Mutating a minibinder against a UspA domain-containing protein

The target is a UspA domain-containing protein.

Target sequence: MKQRKLSLRPSDKRAPRGGAKGEYDMYKHLVVAVDGSETSINALKHAAELAGVNGARLTLVHVANPAEYMALAPEFLQHESYEAAAVAQGNEVLDAAERTARELGVENTVKHLLVANKGAREMAQDLVDYADENGADLLVLGTHGRTGLMHLLMGSFAETVMRQSHLPLLIIRSKAEEA

Starting binder, 64 residues: QSNLVDVIIQPNVQTPSGEWVYAGPFTVEVDEADRARALRKTLDLLARYREYVEEFRRELRRAA

Backbone model:
Amino acid sequence: MKQRKLSLRPSDKRAPRGGAKGEYDMYKHLVVAVDGSETSINALKHAAELAGVNGARLTLVHVANPAEYMALAPEFLQHESYEAAAVAQGNEVLDAAERTARELGVENTVKHLLVANKGAREMAQDLVDYADENGADLLVLGTHGRTGLMHLLMGSFAETVMRQSHLPLLIIRSKAEEA
Amino acid sequence: QSNLVDVIIQPNVQTPSGEWVYAGPFTVEVDEADRARALRKTLDLLARYREYVEEFRRELRRAA
């Protein structure tokens, strides 16, 4: 489904600030996508700090793709072996992300592994569906200006998230190249 | 510069007729060496996002 581009651009319009008297409706459940990369760790730090403001739930999601293991070692042809490897790696990523979130003081964390044996569009849809079904109100992603989205978010992944999600998408874009 | 990142909020706003439209991104640059300031800038961006979406939705109704 194509997203229409409107001629109306809300670029510089600003209403007076709402949220009088210091009370403001903060996000209550954040979902952050993690893959162990420096860019995803940076996104995790931002998400954790936001969650800490009002004790929000922080759900750490990893999308594991067994097909990546098939490309690395095609002589291991058992499908269950590729899935098991992807699951094991995904759980390690989530465990590390949970440690990081706890070190940053987040008390309400949840880990979730999505296993996707499909292309980037379906992976993005699975992430969005999970976040919607579980009551998230903010989806947080990390990316690198030129290459960061290639690993976690492909072009069709970003288009799918933008087109299908009712959730606001907070993107943390690093300007430095990965070491 | 090595600690500078962009924080971007990417809304997808539903019109009164049910169509999803691109509302455009808001961006703020933060210095990750100063986490407290980076957090304050991010919170301010998110607060403006909510006000912005409401104003944008009102404009879409007027244009329809």

All structures and effects on binding here are a computer model's predictions, and none has been measured.

The first step is A23W/T42F. Binder A23, in strand 2, has no lasting target contact, while T42, in the helix, rests on target L50. Introduce the pair and what you get is a large predicted decline in binding. The model finds no reliable pose. Both mutations add bulky rings, so crowding is plausible, but neither can be blamed alone. The starting design stays.

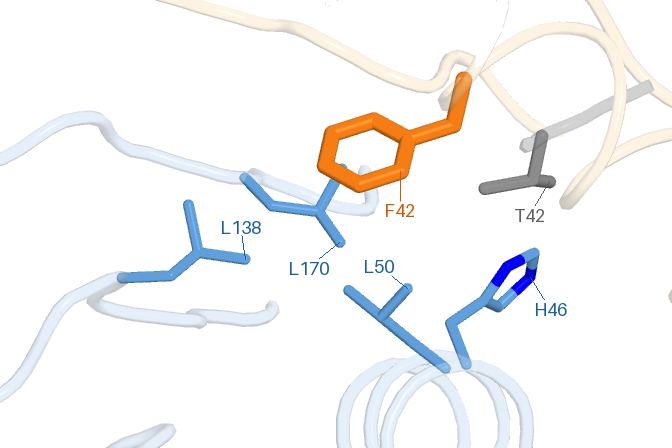
T42F with target H46, L50, L138 and L170; close-ups show the old side chain in gray, the new one in orange and target residues in blue. Here and below, any dashes link polar atoms that lie close in one sampled model; the text follows the consensus of the predictions, so the two can differ.

Next is D6Y/E29I. Binder D6, in strand 1, pairs its backbone with target R173 and forms salt bridges to R173 and K175. E29, in strand 3, also bridges to K175. Predicted affinity is greatly diminished versus the starting design, and the pair is dropped. Y6 bonds to the backbone of target I171, displacing binder I8, and I29 has no steady partner. Strand 1 seems to have slipped out of register, though either mutation could be responsible.

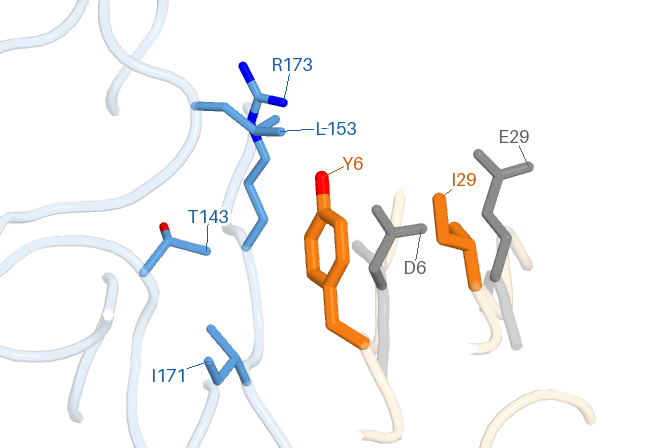
D6Y/E29I with target T143, L153, I171 and R173, the old binder overlaid on the new pose.

In V21Y/F26H, binder V21 in strand 2 only grazes target R4, and F26 in strand 3 has no regular contact. The pair is expected to leave affinity about intact. Neither new ring settles against the target, which probably explains the indifference, although binder strand 1 loses some contacts with target P168 to L170. Neither mutation is kept.

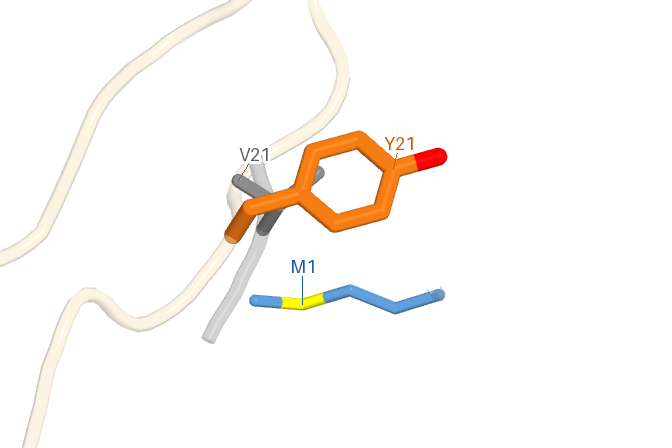
V21Y with target M1, the old binder overlaid on the new pose.

V5A/N12Q changes both ends of binder strand 1. V5 lies against target I172, and N12 touches M162 and hydrogen-bonds to its backbone. With this pair, predicted binding gets better. The pose shifts: A5 only brushes target I172 to K175, Q12 bonds to the backbones of both M162 and S165, and binder L4 gains a backbone bond to K175. The longer amide may reach further while alanine lets the other end settle, but their shares are unknown. V5A/N12Q becomes the best design so far.

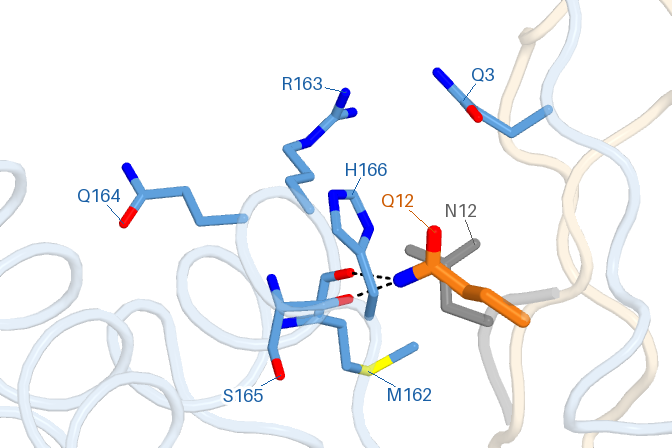
N12Q with target Q3, M162, R163, Q164, S165 and H166.

The following step is P11R, in binder strand 1, where the proline makes only glancing contact with target P168. Introduce it and the model gives an improvement in binding. R11 lies against P168 and hydrogen-bonds to the backbone of target H166. Proline cannot donate a hydrogen bond and constrains a strand, so replacing it plausibly helps on both counts. The pose moves again, with binder N3 taking over the backbone bond to K175 and L4 settling on target N42 and H46. P11R joins V5A/N12Q in the best design so far.

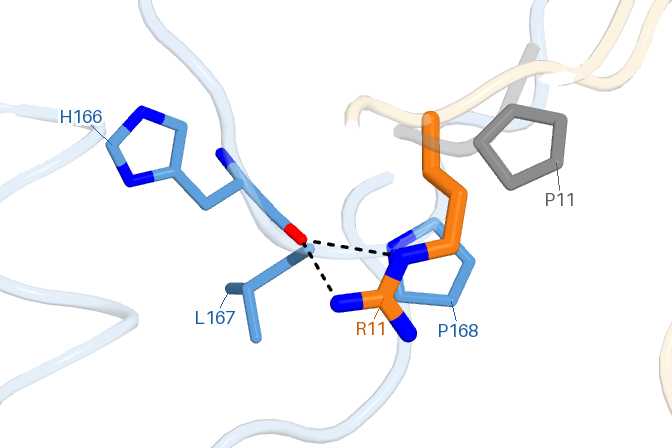
P11R with target H166, L167 and P168, the old binder overlaid on the new pose.

D6E/V28I makes two conservative changes. Binder D6 now holds target R173 through a backbone bond, packing and a salt bridge, and V28, in strand 3, skims target P10. Predicted affinity is retained from the best design so far. E6 keeps all three interactions and also touches K175, while I28 has no lasting contact. The longer acid apparently does the same job, and the pair is left out.

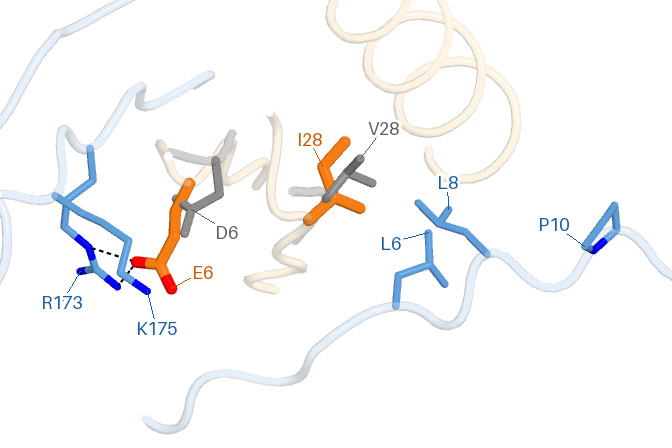
D6E/V28I with target L6, L8, P10, R173 and K175.

F26E/V28A alters binder strand 3, where F26 in the current pose lies on target L6, S7 and L8, and V28 is just within reach of P10. The pair is expected to lower affinity sharply, and it is discarded. No dependable pose emerges. A charge beside leucines, together with a smaller hydrophobic neighbor, may upset the interface or the binder's own fold, but the two effects are not separated.

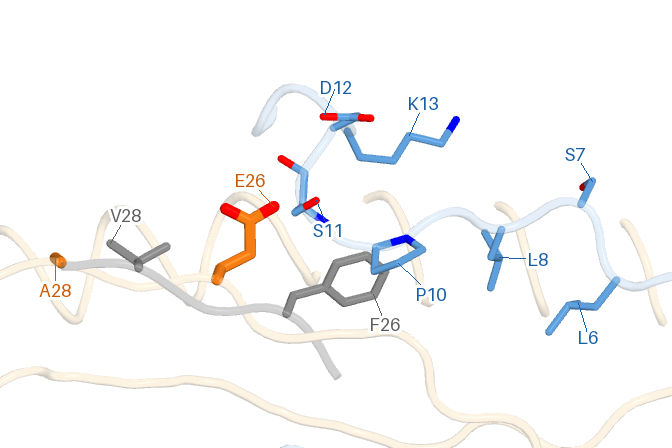
F26E/V28A with target L6, S7, L8, P10, S11, D12 and K13.

G24N/F26M combines a binder loop glycine that has no steady contact with another change to the ring lying on target L6 to L8. Here, predicted binding stays about where it was. The pose shifts and neither new residue holds on to the target. The F26 contact therefore looks dispensable, and its loss alone is unlikely to explain the previous step. The pair is not adopted.

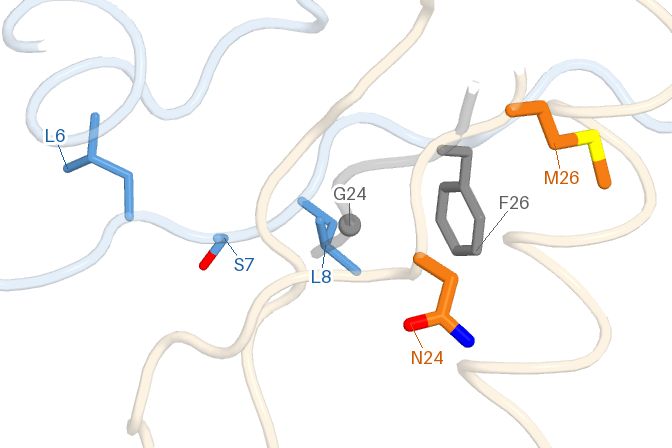
G24N/F26M with target L6, S7 and L8.

D6N/Y22F removes the binder's charge facing target R173 and the hydroxyl of Y22, a strand 2 residue that lightly touches target M162 and R163. Introduce both and there is no real shift in predicted binding. N6 loses the salt bridge but keeps the backbone bond and packing, and F22 rests on M162. This suggests that strand pairing matters more than charge at position 6. The best design so far is unchanged.

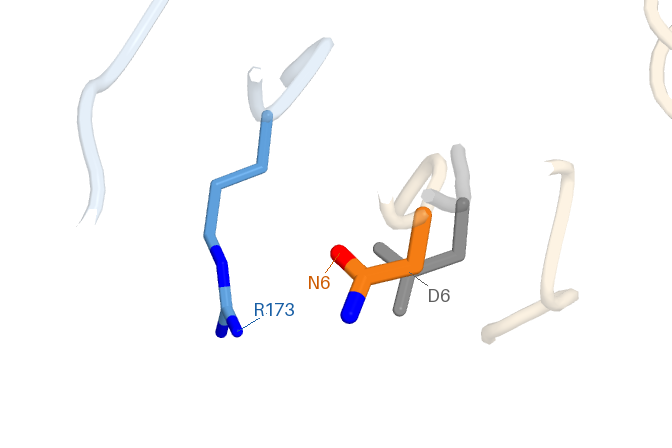
D6N with target R173.

D6Q/R50Y again replaces the binder's salt bridge partner for target R173, along with helix residue R50, which touches target M26 and bonds to its backbone. Affinity is computed to hold at about the same level. In a shifted pose, Q6 keeps the backbone pairing and makes a further hydrogen bond to R173, while Y50 only packs against M26. A neutral polar residue again seems sufficient at position 6. Neither mutation is carried forward.

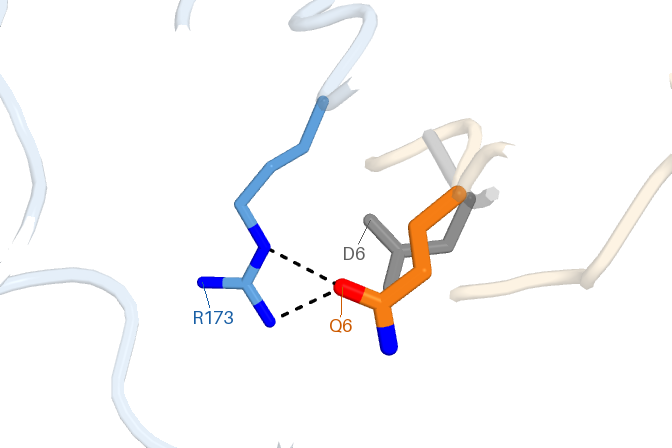
D6Q with target R173.

In W20Y/R35K, binder W20 in strand 2 leans on target H166, and R35 in the helix packs against E49 and forms a salt bridge with it. The pair is expected to leave affinity essentially intact and is set aside. Y20 still meets H166, so a smaller ring appears adequate. K35 loses E49, a loss that may be minor or offset by new salt bridges from binder D6 and E29 to target K175.

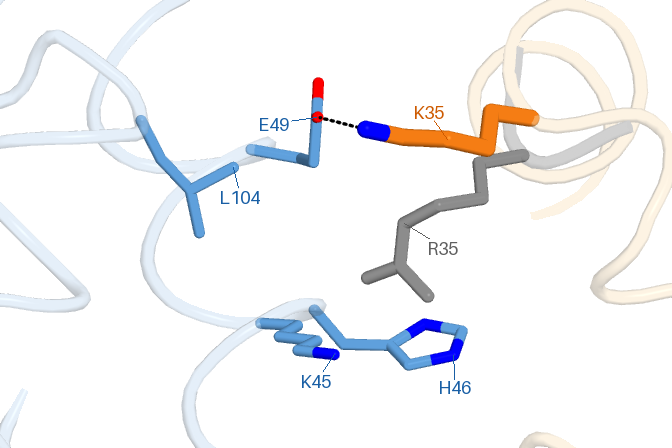
R35K with target K45, H46, E49 and L104.

Then comes P25L/L46M. Binder P25, in a loop, scarcely reaches target L6, while L46, in the helix, sits on target Y27 and L50. Predicted binding stays much as it was. L25 touches target R9, and M46 keeps both of leucine's partners and adds L170. Methionine probably suits this hydrophobic patch about as well as leucine, and the pair is not kept.

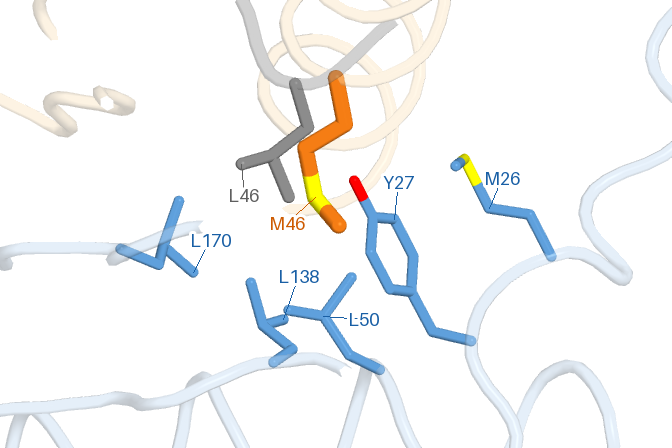
L46M with target M26, Y27, L50, L138 and L170.

L4I changes the binder loop residue just before strand 1, which nestles against target N42, H46 and I172. Introduce it and what you get is little shift in modelled binding. I4 keeps H46 and I172 but lets go of N42, suggesting that either hydrophobic shape will serve. L4 stays.

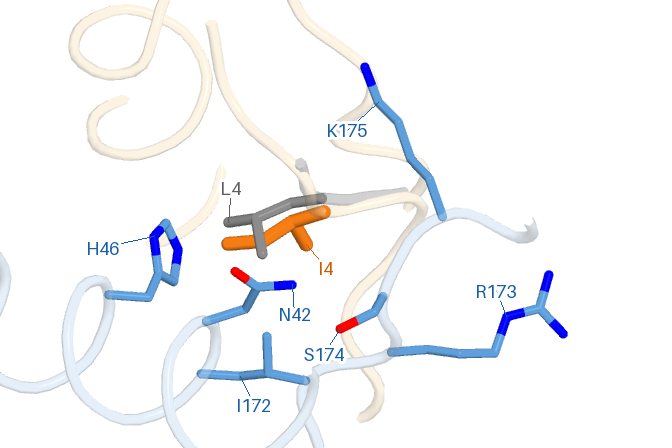
L4I with target N42, H46, I172, R173, S174 and K175.

V7L adds one carbon in the middle of binder strand 1, where valine sits against target L170 and I172. Predicted affinity falls far below that of the best design so far. L7 only grazes L170 and loses I172, the pose shifts, and binder L4, A5 and F26 each lose a contact. Valine's compact, beta-branched side chain favors strands and probably fits a space that leucine cannot. V7 stays.

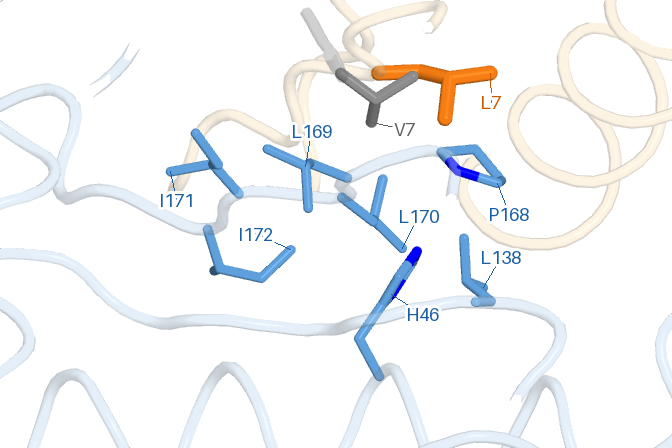
V7L with target H46, L138, P168, L169, L170, I171 and I172.

Y22P/L46I replaces the binder tyrosine that brushes target M162 and R163 and the leucine resting on target Y27 and L50. The pair is expected to leave affinity roughly intact. The pose shifts and P22 makes no steady contact, but I46 keeps both partners. Position 46 seems to accept several hydrophobic shapes, and the ring at 22 appears to contribute little. Neither mutation is retained.

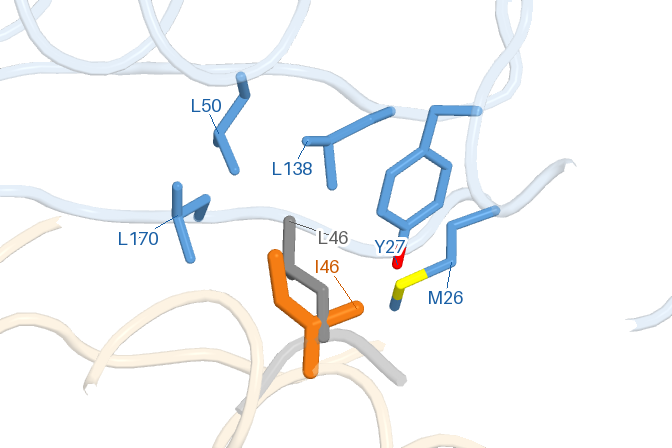
L46I with target M26, Y27, L50, L138 and L170.

R48Y changes a binder helix residue that hydrogen-bonds to the backbone of target K13. With it, predicted binding stays about level. Y48 packs against target L8 instead, apparently exchanging one modest contact on the target's N-terminal loop for another. R48 stays.

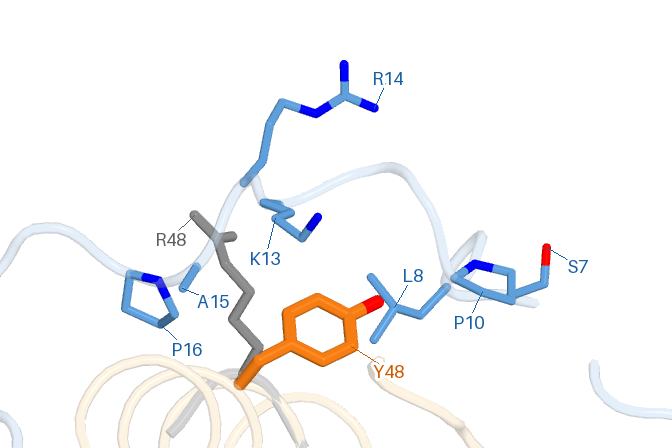
R48Y with target S7, L8, P10, K13, R14, A15 and P16.

Q12K returns to the end of binder strand 1, where Q12 now bonds to the backbone of target R163 and lies against H166. Introduce it and the prediction shows no appreciable shift in binding. K12 keeps both contacts and also touches target M1. A long hydrogen-bond donor seems to suffice, charged or not, and Q12 stays.

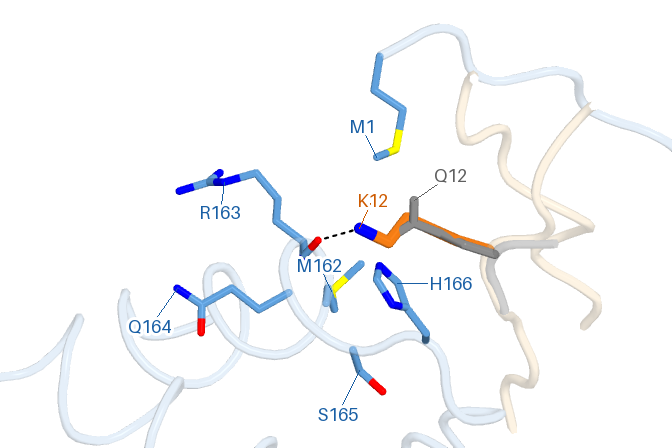
Q12K with target M1, M162, R163, Q164, S165 and H166.

The best design overall is V5A/P11R/N12Q. It has a confidently modelled interface and is predicted to bind far better than the starting design.

Final binder: QSNLADVIIQRQVQTPSGEWVYAGPFTVEVDEADRARALRKTLDLLARYREYVEEFRRELRRAA

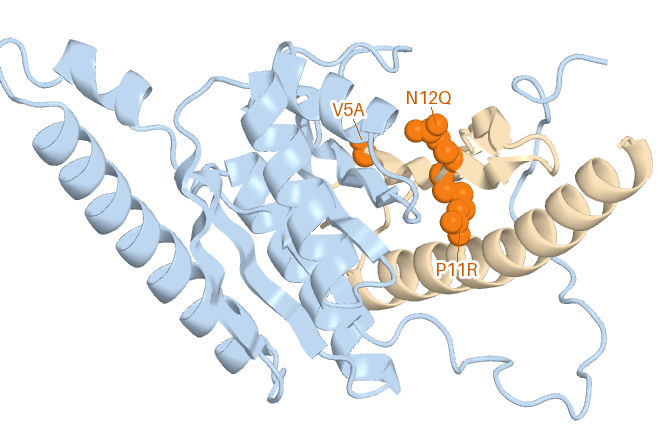
The final complex, with the target in pale blue, the binder in pale orange and the side chains that differ from the start as orange spheres.

The predictions favor a binder strand that pairs in register with target L169 to R173, through backbone bonds from binder A5, D6, I8 and Q10. Valine is preferred to leucine at binder position 7, against target L170 and I172. Position 6 accepts an acid or an amide beside target R173, and position 4 takes leucine or isoleucine. Both predicted gains come from the ends of this strand. Arginine replaces proline at 11, and alanine at 5 arrives together with glutamine at 12, leaving two long donors to bond to the target backbone at R163 and H166.

The binder helix supplies a second, hydrophobic surface, with L39, T42, L43 and L46 around target L50. Position 46 tolerates leucine, isoleucine or methionine, while L39 and L43 are untested. An aromatic residue at binder position 20 covers target H166. Outlying salt bridges and contacts with the target's N-terminal loop look individually replaceable. The predictions argue against V7L and against three pairs whose members cannot be blamed separately: the added bulk of A23W/T42F, the hydrophobic replacements of D6Y/E29I, and the added charge and reduced bulk of F26E/V28A.